# Fitting a helical minibinder to a copper-binding protein

Where a β-strand runs into loops, a protein surface poses a mixed chemical problem. Greasy side chains lie beside hydroxyls and exposed backbone, and a binder has to cover the former without stranding the latter away from water. The site studied here, on a copper-binding protein from Pseudomonadota, had this character, with methionines, a tryptophan and a proline set among threonines, serines and glutamine.

Target sequence: MKMLRLIAVSLALVGAACSPPAQQEAAKSDVGDMNMAEPAAPAVAGAITSTGTVTQVDPAAGTITINHGAIEAVSWPAMTMQFTAEDPAILQGVAVGDSVSFELKSATETSVVTRVHEQ

Starting minibinder, 68 residues: SEADEIERLIKENPAGLFMYIQDDIRRGGPRREALRIRRIIRRRFPDDNDPNARPFIEYLERIIRAAQ

Folding the sequences together gives this model.
Amino acid sequence: MKMLRLIAVSLALVGAACSPPAQQEAAKSDVGDMNMAEPAAPAVAGAITSTGTVTQVDPAAGTITINHGAIEAVSWPAMTMQFTAEDPAILQGVAVGDSVSFELKSATETSVVTRVHEQ
Amino acid sequence: SEADEIERLIKENPAGLFMYIQDDIRRGGPRREALRIRRIIRRRFPDDNDPNARPFIEYLERIIRAAQ
């Protein structure tokens, strides 16, 4: 894993002169705006669901490939992806061509589905 | 390594890899980074029909074509 916080910006303040006003705006700015894509894990503790058309299913392997619409909760555009079923039994009765709804395991385990329901 | 992380994301968190590619392209330029990441993915997933890697290869190739 690469460094998450590789920012070792040690700003040493030299408080001698008129370090006027406003000197360093600063530091605060990157703190205030560090709210980039960090709602990574907790904000999506609820169900992450989407819909799509099954393009391939392999119950013996426990996998299903779905041409799905965008999944806004994880900023994922429409795409065709293979998922692994957490419990292969949820793939029973699912066939290629079916329109399905499905649930991802979590915002950080988006290759695994926990539910698949024919629509 | 970066290659190990990309391989892990493809297998476990494809949404995370998509976000990683977008962020990397913003920093390093679309054509150069898409070529670089495609090479990493093809080396770790040499089967052109690997269902986990193929969508990302296709995505990256679209970026490469658009960024002549």

In each round, a script made one or two swaps in the template, meaning the best design so far. Every structure, gain, loss and tie described here was estimated by computation, not measured.

## Round 1: E5W

E5W weakened predicted binding and was dropped. The binder's Glu5, in helix 1, had no steady contact with the target, and the tryptophan variant could not be placed reliably, so the contacts did not explain the loss.

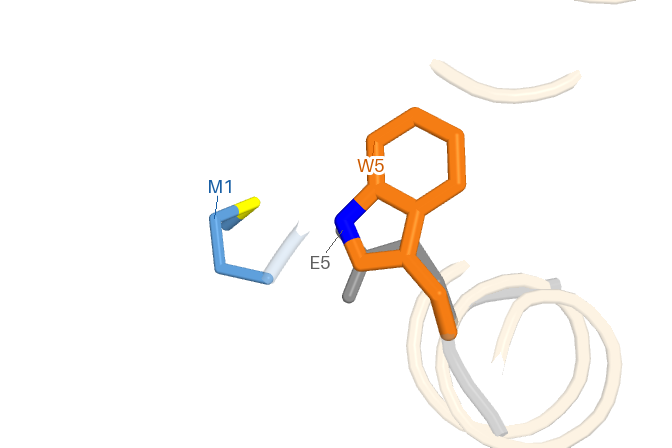
E5W laid onto the earlier pose near target Met1, with the old side chain in gray, the new one in orange and the target in blue. Dashes in these pictures mark polar contacts in a single prediction; the text goes by what most predictions agree on, which may be fewer bonds.

## Round 2: K11S

K11S ranked lower than the template. The binder's Lys11, in helix 1, had hydrogen-bonded to target Ser111 through its backbone. Serine has the same backbone groups but favors helices less, so it may have loosened this segment, although the variant's position was too uncertain to tell.

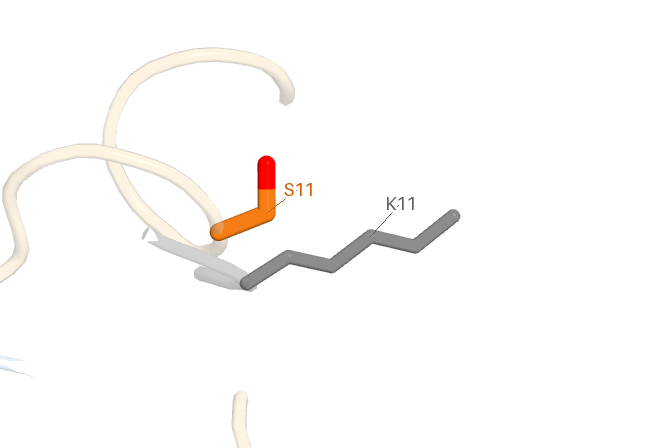
The K11S swap, with no target residue close enough to draw.

## Round 3: R38M and F56Q

Together, R38M and F56Q gave weaker predicted binding, and neither was kept. The binder's Arg38, in helix 3, had no lasting target contact, while Phe56, in helix 4, rested against target Met81. A polar amide plausibly suited that methionine less than an aromatic ring did, but with paired swaps and no dependable pose, the cause stayed open.

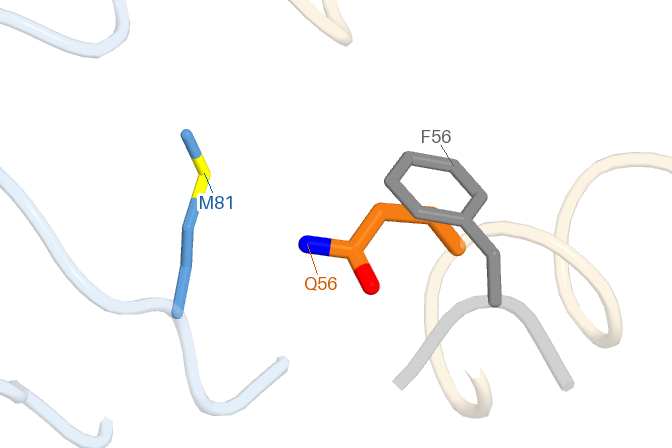
F56Q beside target Met81.

## Round 4: E2Y

With E2Y, the design ranked lower. Glu2, at the start of the binder's first helix, had no regular partner on the target. The tyrosine variant found no clear binding position, leaving the drop unexplained.

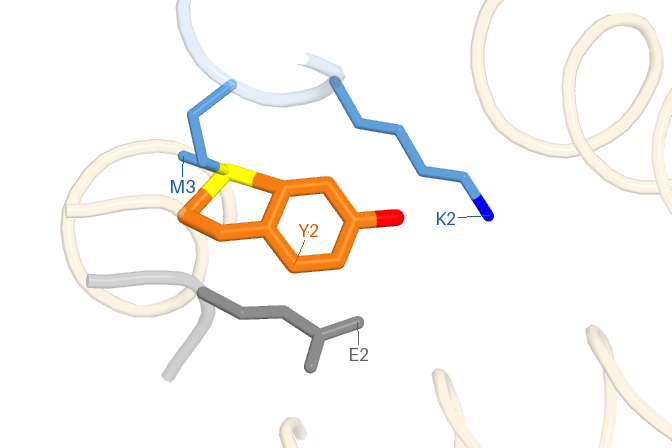
E2Y with target Lys2 and Met3.

## Round 5: F18W

Predicted binding was weaker after F18W. The binder's Phe18, in helix 2, had lain against target Pro77 and Met79. Tryptophan is also aromatic, but its larger double ring may have been hard to accommodate there. No trustworthy model of the complex was available to check this.

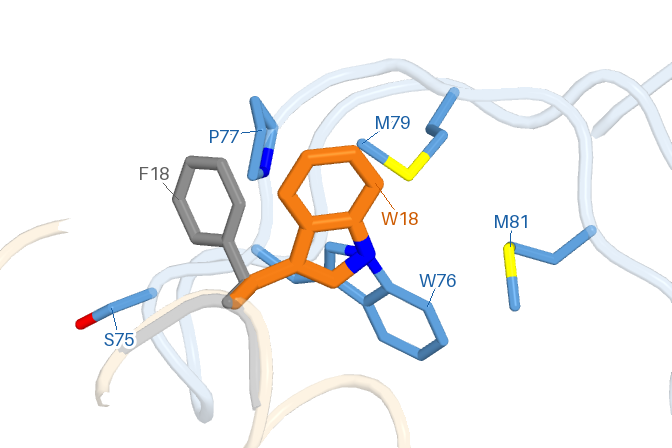
F18W laid onto the earlier pose, near target Trp76, Pro77 and Met79.

## Round 6: P14T

P14T lowered the ranking. Pro14, at the start of the binder's helix 2, had nestled among target Trp76, Met81, Thr110 and Ser111, whereas the variant's placement was uncertain. Proline's compact ring fixes the backbone and sits well against aromatic side chains, and threonine probably reproduced neither property.

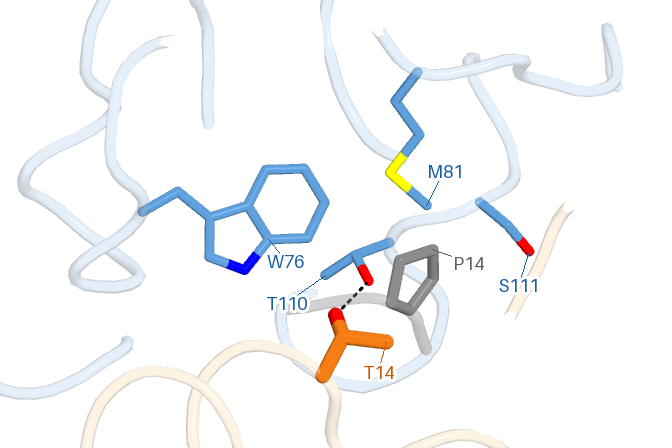
P14T among target Trp76, Met81, Thr110 and Ser111.

## Round 7: N13D

N13D made predicted binding weaker, so the starting design remained the template. The binder's Asn13, in the loop between helices 1 and 2, had touched target Thr108 and hydrogen-bonded to Thr110. Aspartate has a similar shape, but its charged side chain cannot donate a hydrogen bond. That may have mattered, though the variant gave no reliable pose.

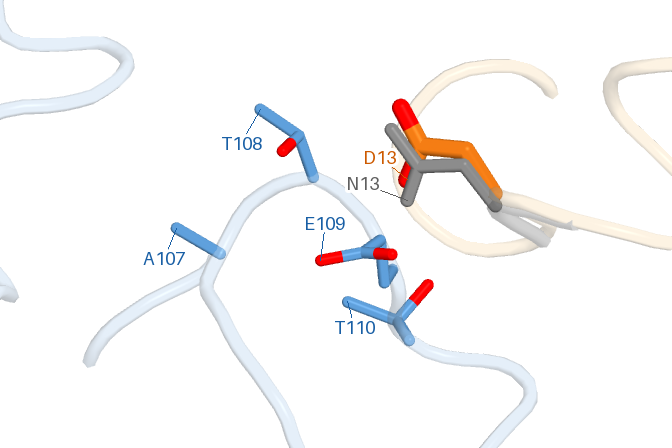
N13D laid onto the earlier pose, beside target Ala107, Thr108, Glu109 and Thr110.

## Round 8: E12K

E12K ranked higher and became the template. At the end of the binder's helix 1, Lys12 made the same backbone hydrogen bonds to target Thr110 and Ser111 that glutamate had, so the contacts did not account for the gain. One possibility is that a positive charge better suited a target loop carrying Glu109.

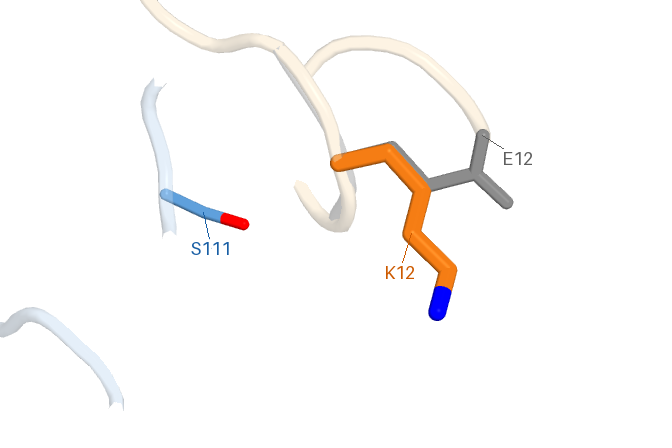
E12K near target Ser111, with the old binder laid onto the new pose.

## Round 9: D23S

D23S left predicted binding about the same and was not carried forward. Neither aspartate nor serine at this spot in the binder's helix 2 engaged the target consistently, in keeping with the neutral result.

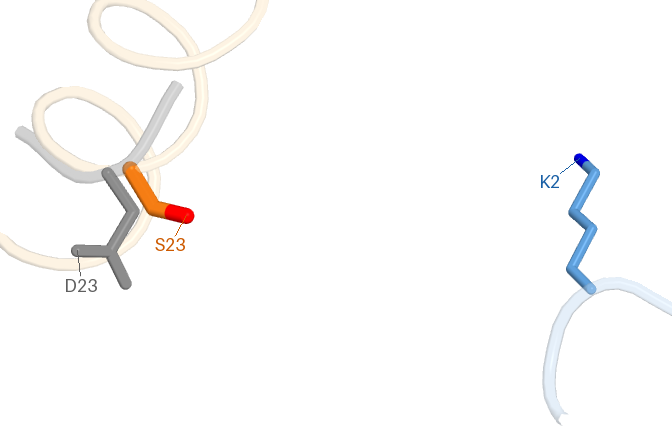
D23S with target Lys2.

## Round 10: P51I

P51I strengthened predicted binding and joined the template. Both residues, in the binder's helix 4, leaned against target Gln82. Isoleucine may have offered more nonpolar surface to the glutamine's carbon chain, or freed the backbone from proline's constraint, but the unchanged partner left the reason unsettled.

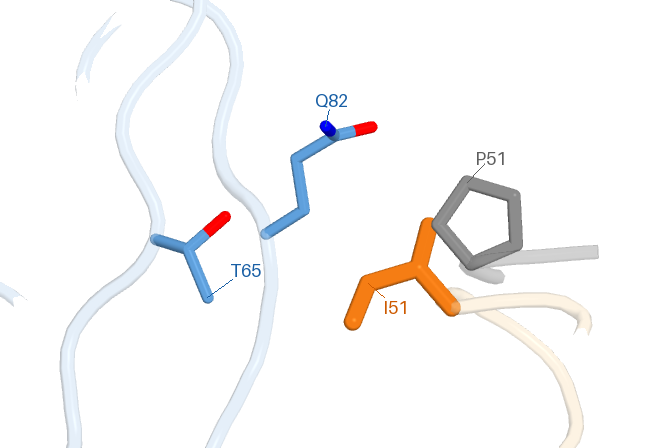
P51I beside target Thr65 and Gln82.

## Round 11: P14H and F56Y

The pair P14H and F56Y ranked far lower and was discarded. The binder's His14 still touched target Trp76, Met81 and Ser111, and it formed hydrogen bonds with Thr110 and the backbone of Gln82, but lost proline's packing against Thr110. Tyr56 kept the contact with target Met81, which binder Phe18 now also reached, while binder Lys11 lost its bond to Ser111.

The bulkier histidine may have unsettled the fit against the target loop, although the tyrosine could have contributed. Either way, new hydrogen bonds did not guarantee a higher rank.

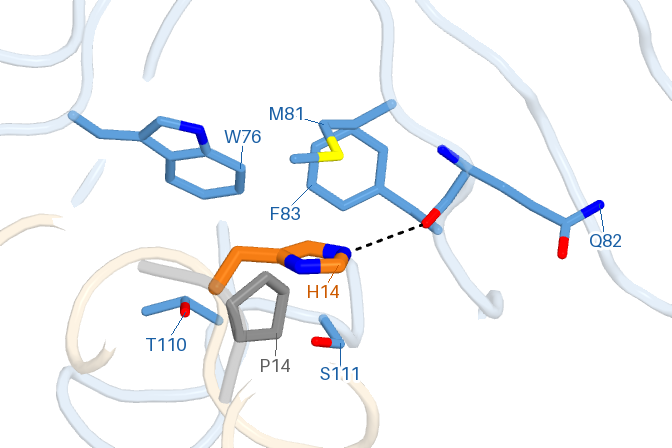
P14H near target Trp76, Met81, Gln82 and Thr110, with the old binder laid onto the new pose.

## Round 12: P14Y and A15Y

Predicted binding was far weaker with P14Y and A15Y. In the template, Pro14 sat against target Trp76 and Met81, while its neighbor Ala15 fitted against Val74, Trp76 and Thr110 and bonded to Thr110 through its backbone. The variant had no convincing pose. Two tyrosines probably overfilled the space, though their separate effects were unknown.

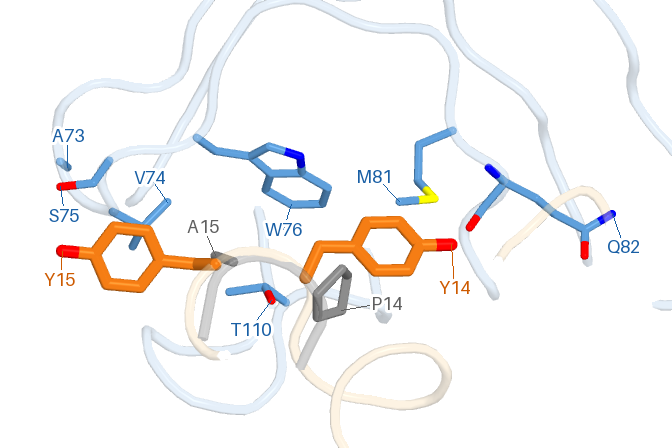
P14Y and A15Y laid onto the earlier pose, among target Val74, Trp76, Met81 and Thr110.

## Round 13: N13S

N13S ranked far below the template. The binder's Ser13 preserved the hydrogen bond to target Thr110 but no longer touched Thr108, and a new contact between binder Pro55 and target Met79 did not compensate. Taken with N13D, this suggested that the position needed both asparagine's reach and its neutral amide.

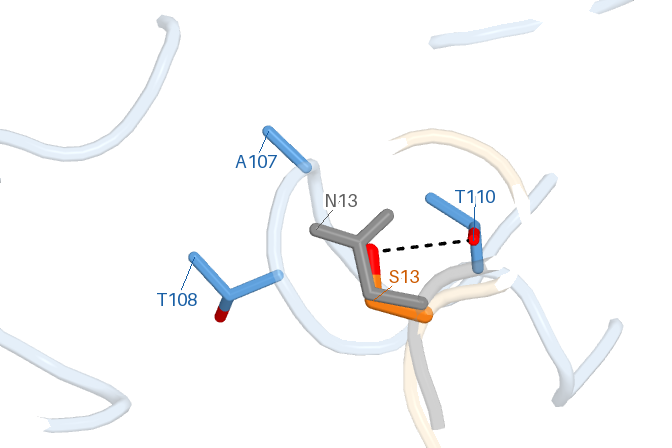
N13S beside target Ala107, Thr108 and Thr110, with the old binder laid onto the new pose.

## Round 14: E33F

E33F led to weaker predicted binding and was set aside. Neither side chain at this position in the binder's helix 3 held a target contact, yet the binder shifted on the target. The effect was presumably indirect.

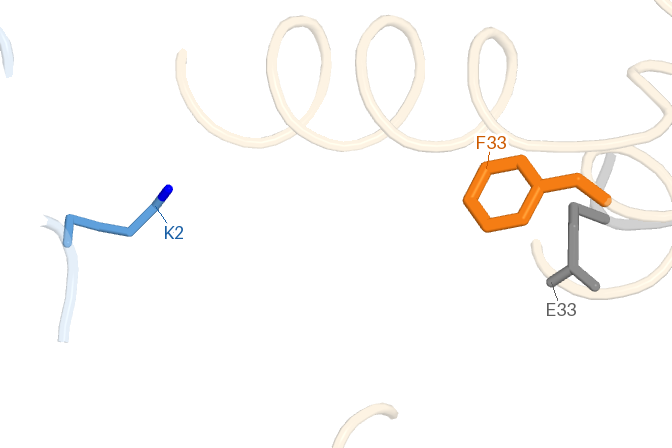
E33F with target Lys2.

## Round 15: Q22R and P55S

Q22R and P55S together ranked far higher, and both entered the template. In the binder's helix 2, Arg22 only grazed target Ser75, as glutamine had. In helix 4, Pro55's nonpolar contact with target Met81 gave way to a hydrogen bond from Ser55 to the backbone of Thr80. Nearby, binder Asn52 gained contacts with Met81 and Gln82, including a hydrogen bond to the Gln82 backbone.

A small hydroxyl side chain can satisfy exposed strand backbone, and removing proline may have let the helix settle against it. The contacts pointed toward P55S, but neither swap was tested alone.

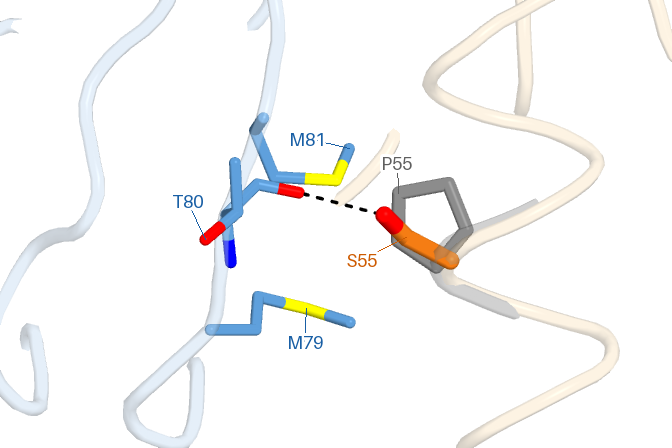
P55S along target Met79, Thr80 and Met81, with the old binder laid onto the new pose.

## Round 16: F18M

Predicted binding grew stronger with F18M, which was kept. The binder's Met18 touched target Trp76, Pro77 and Met79, just as Phe18 had in the template, and binder Phe56 picked up contacts with Met79 and Met81. A flexible side chain may have followed this surface better than a rigid ring, a reading that also fitted the loss with tryptophan.

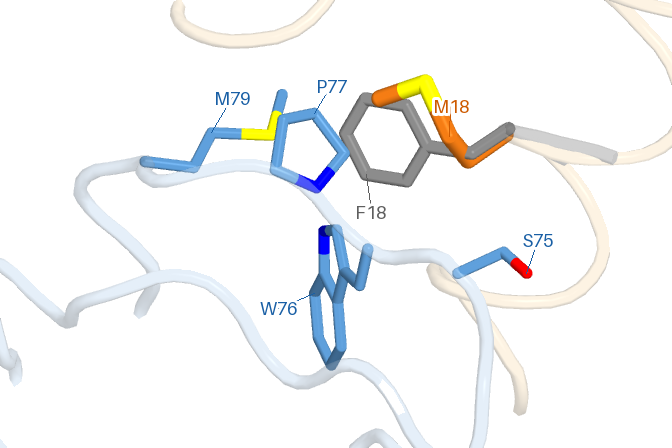
F18M near target Ser75, Trp76, Pro77 and Met79.

## Round 17: K11R

K11R ranked about level with the template, which stayed as it was. The binder's Arg11 retained the backbone hydrogen bond to target Ser111, while Ile51 lost a contact with target Thr65. Unlike serine, arginine shares lysine's positive charge and preference for helices, and either could explain why it was tolerated.

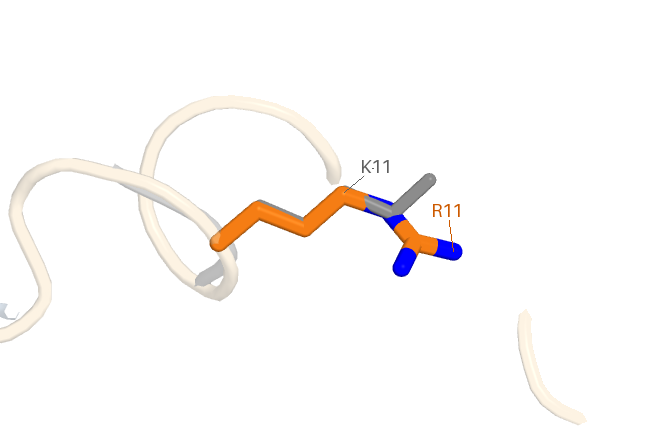
K11R with the old binder laid onto the new pose and no target residue near enough to draw.

## The final design

The best design came from round 16. It carried E12K, F18M, Q22R, P51I and P55S, ranked far higher than the start, and had a confidently predicted interface.

Final sequence: SEADEIERLIKKNPAGLMMYIRDDIRRGGPRREALRIRRIIRRRFPDDNDINARSFIEYLERIIRAAQ

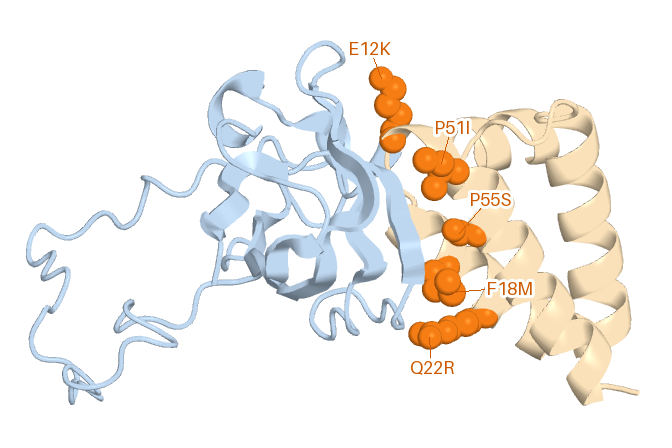
The whole final complex, with the target in pale blue, the binder in pale orange and side chains that differ from the start as orange spheres.

## What this target wants from a binder

The predictions favored a close fit between binder residues 11 to 15 and the target loop around Thr110 and Ser111, held largely by the binder's backbone hydrogen bonds. Lysine or arginine served at position 11, and lysine outranked glutamate at 12. Asn13 supplied a neutral amide for target Thr108 and Thr110, while compact Pro14 and Ala15 tucked against Trp76.

Across target residues 76 to 82, the models favored nonpolar cover combined with polar partners for the backbone. The binder's flexible Met18 covered Trp76, Pro77 and Met79, Phe56 lay over Met79 and Met81, and Ile51 met Gln82 and nearby Thr65. Binder Asn52 and Ser55 bonded to the backbones of Gln82 and Thr80, respectively, and in the final model Arg22 reached that of Ser75.

The predictions argued against shortening or charging Asn13, replacing Pro14, and placing serine at 11 or tryptophan at 18. Paired swaps that added bulk at 14 and 15, or polarity at 56, also ranked lower. So did aromatic replacements for the binder's Glu2, Glu5 and Glu33, even though those positions lay outside the modelled interface.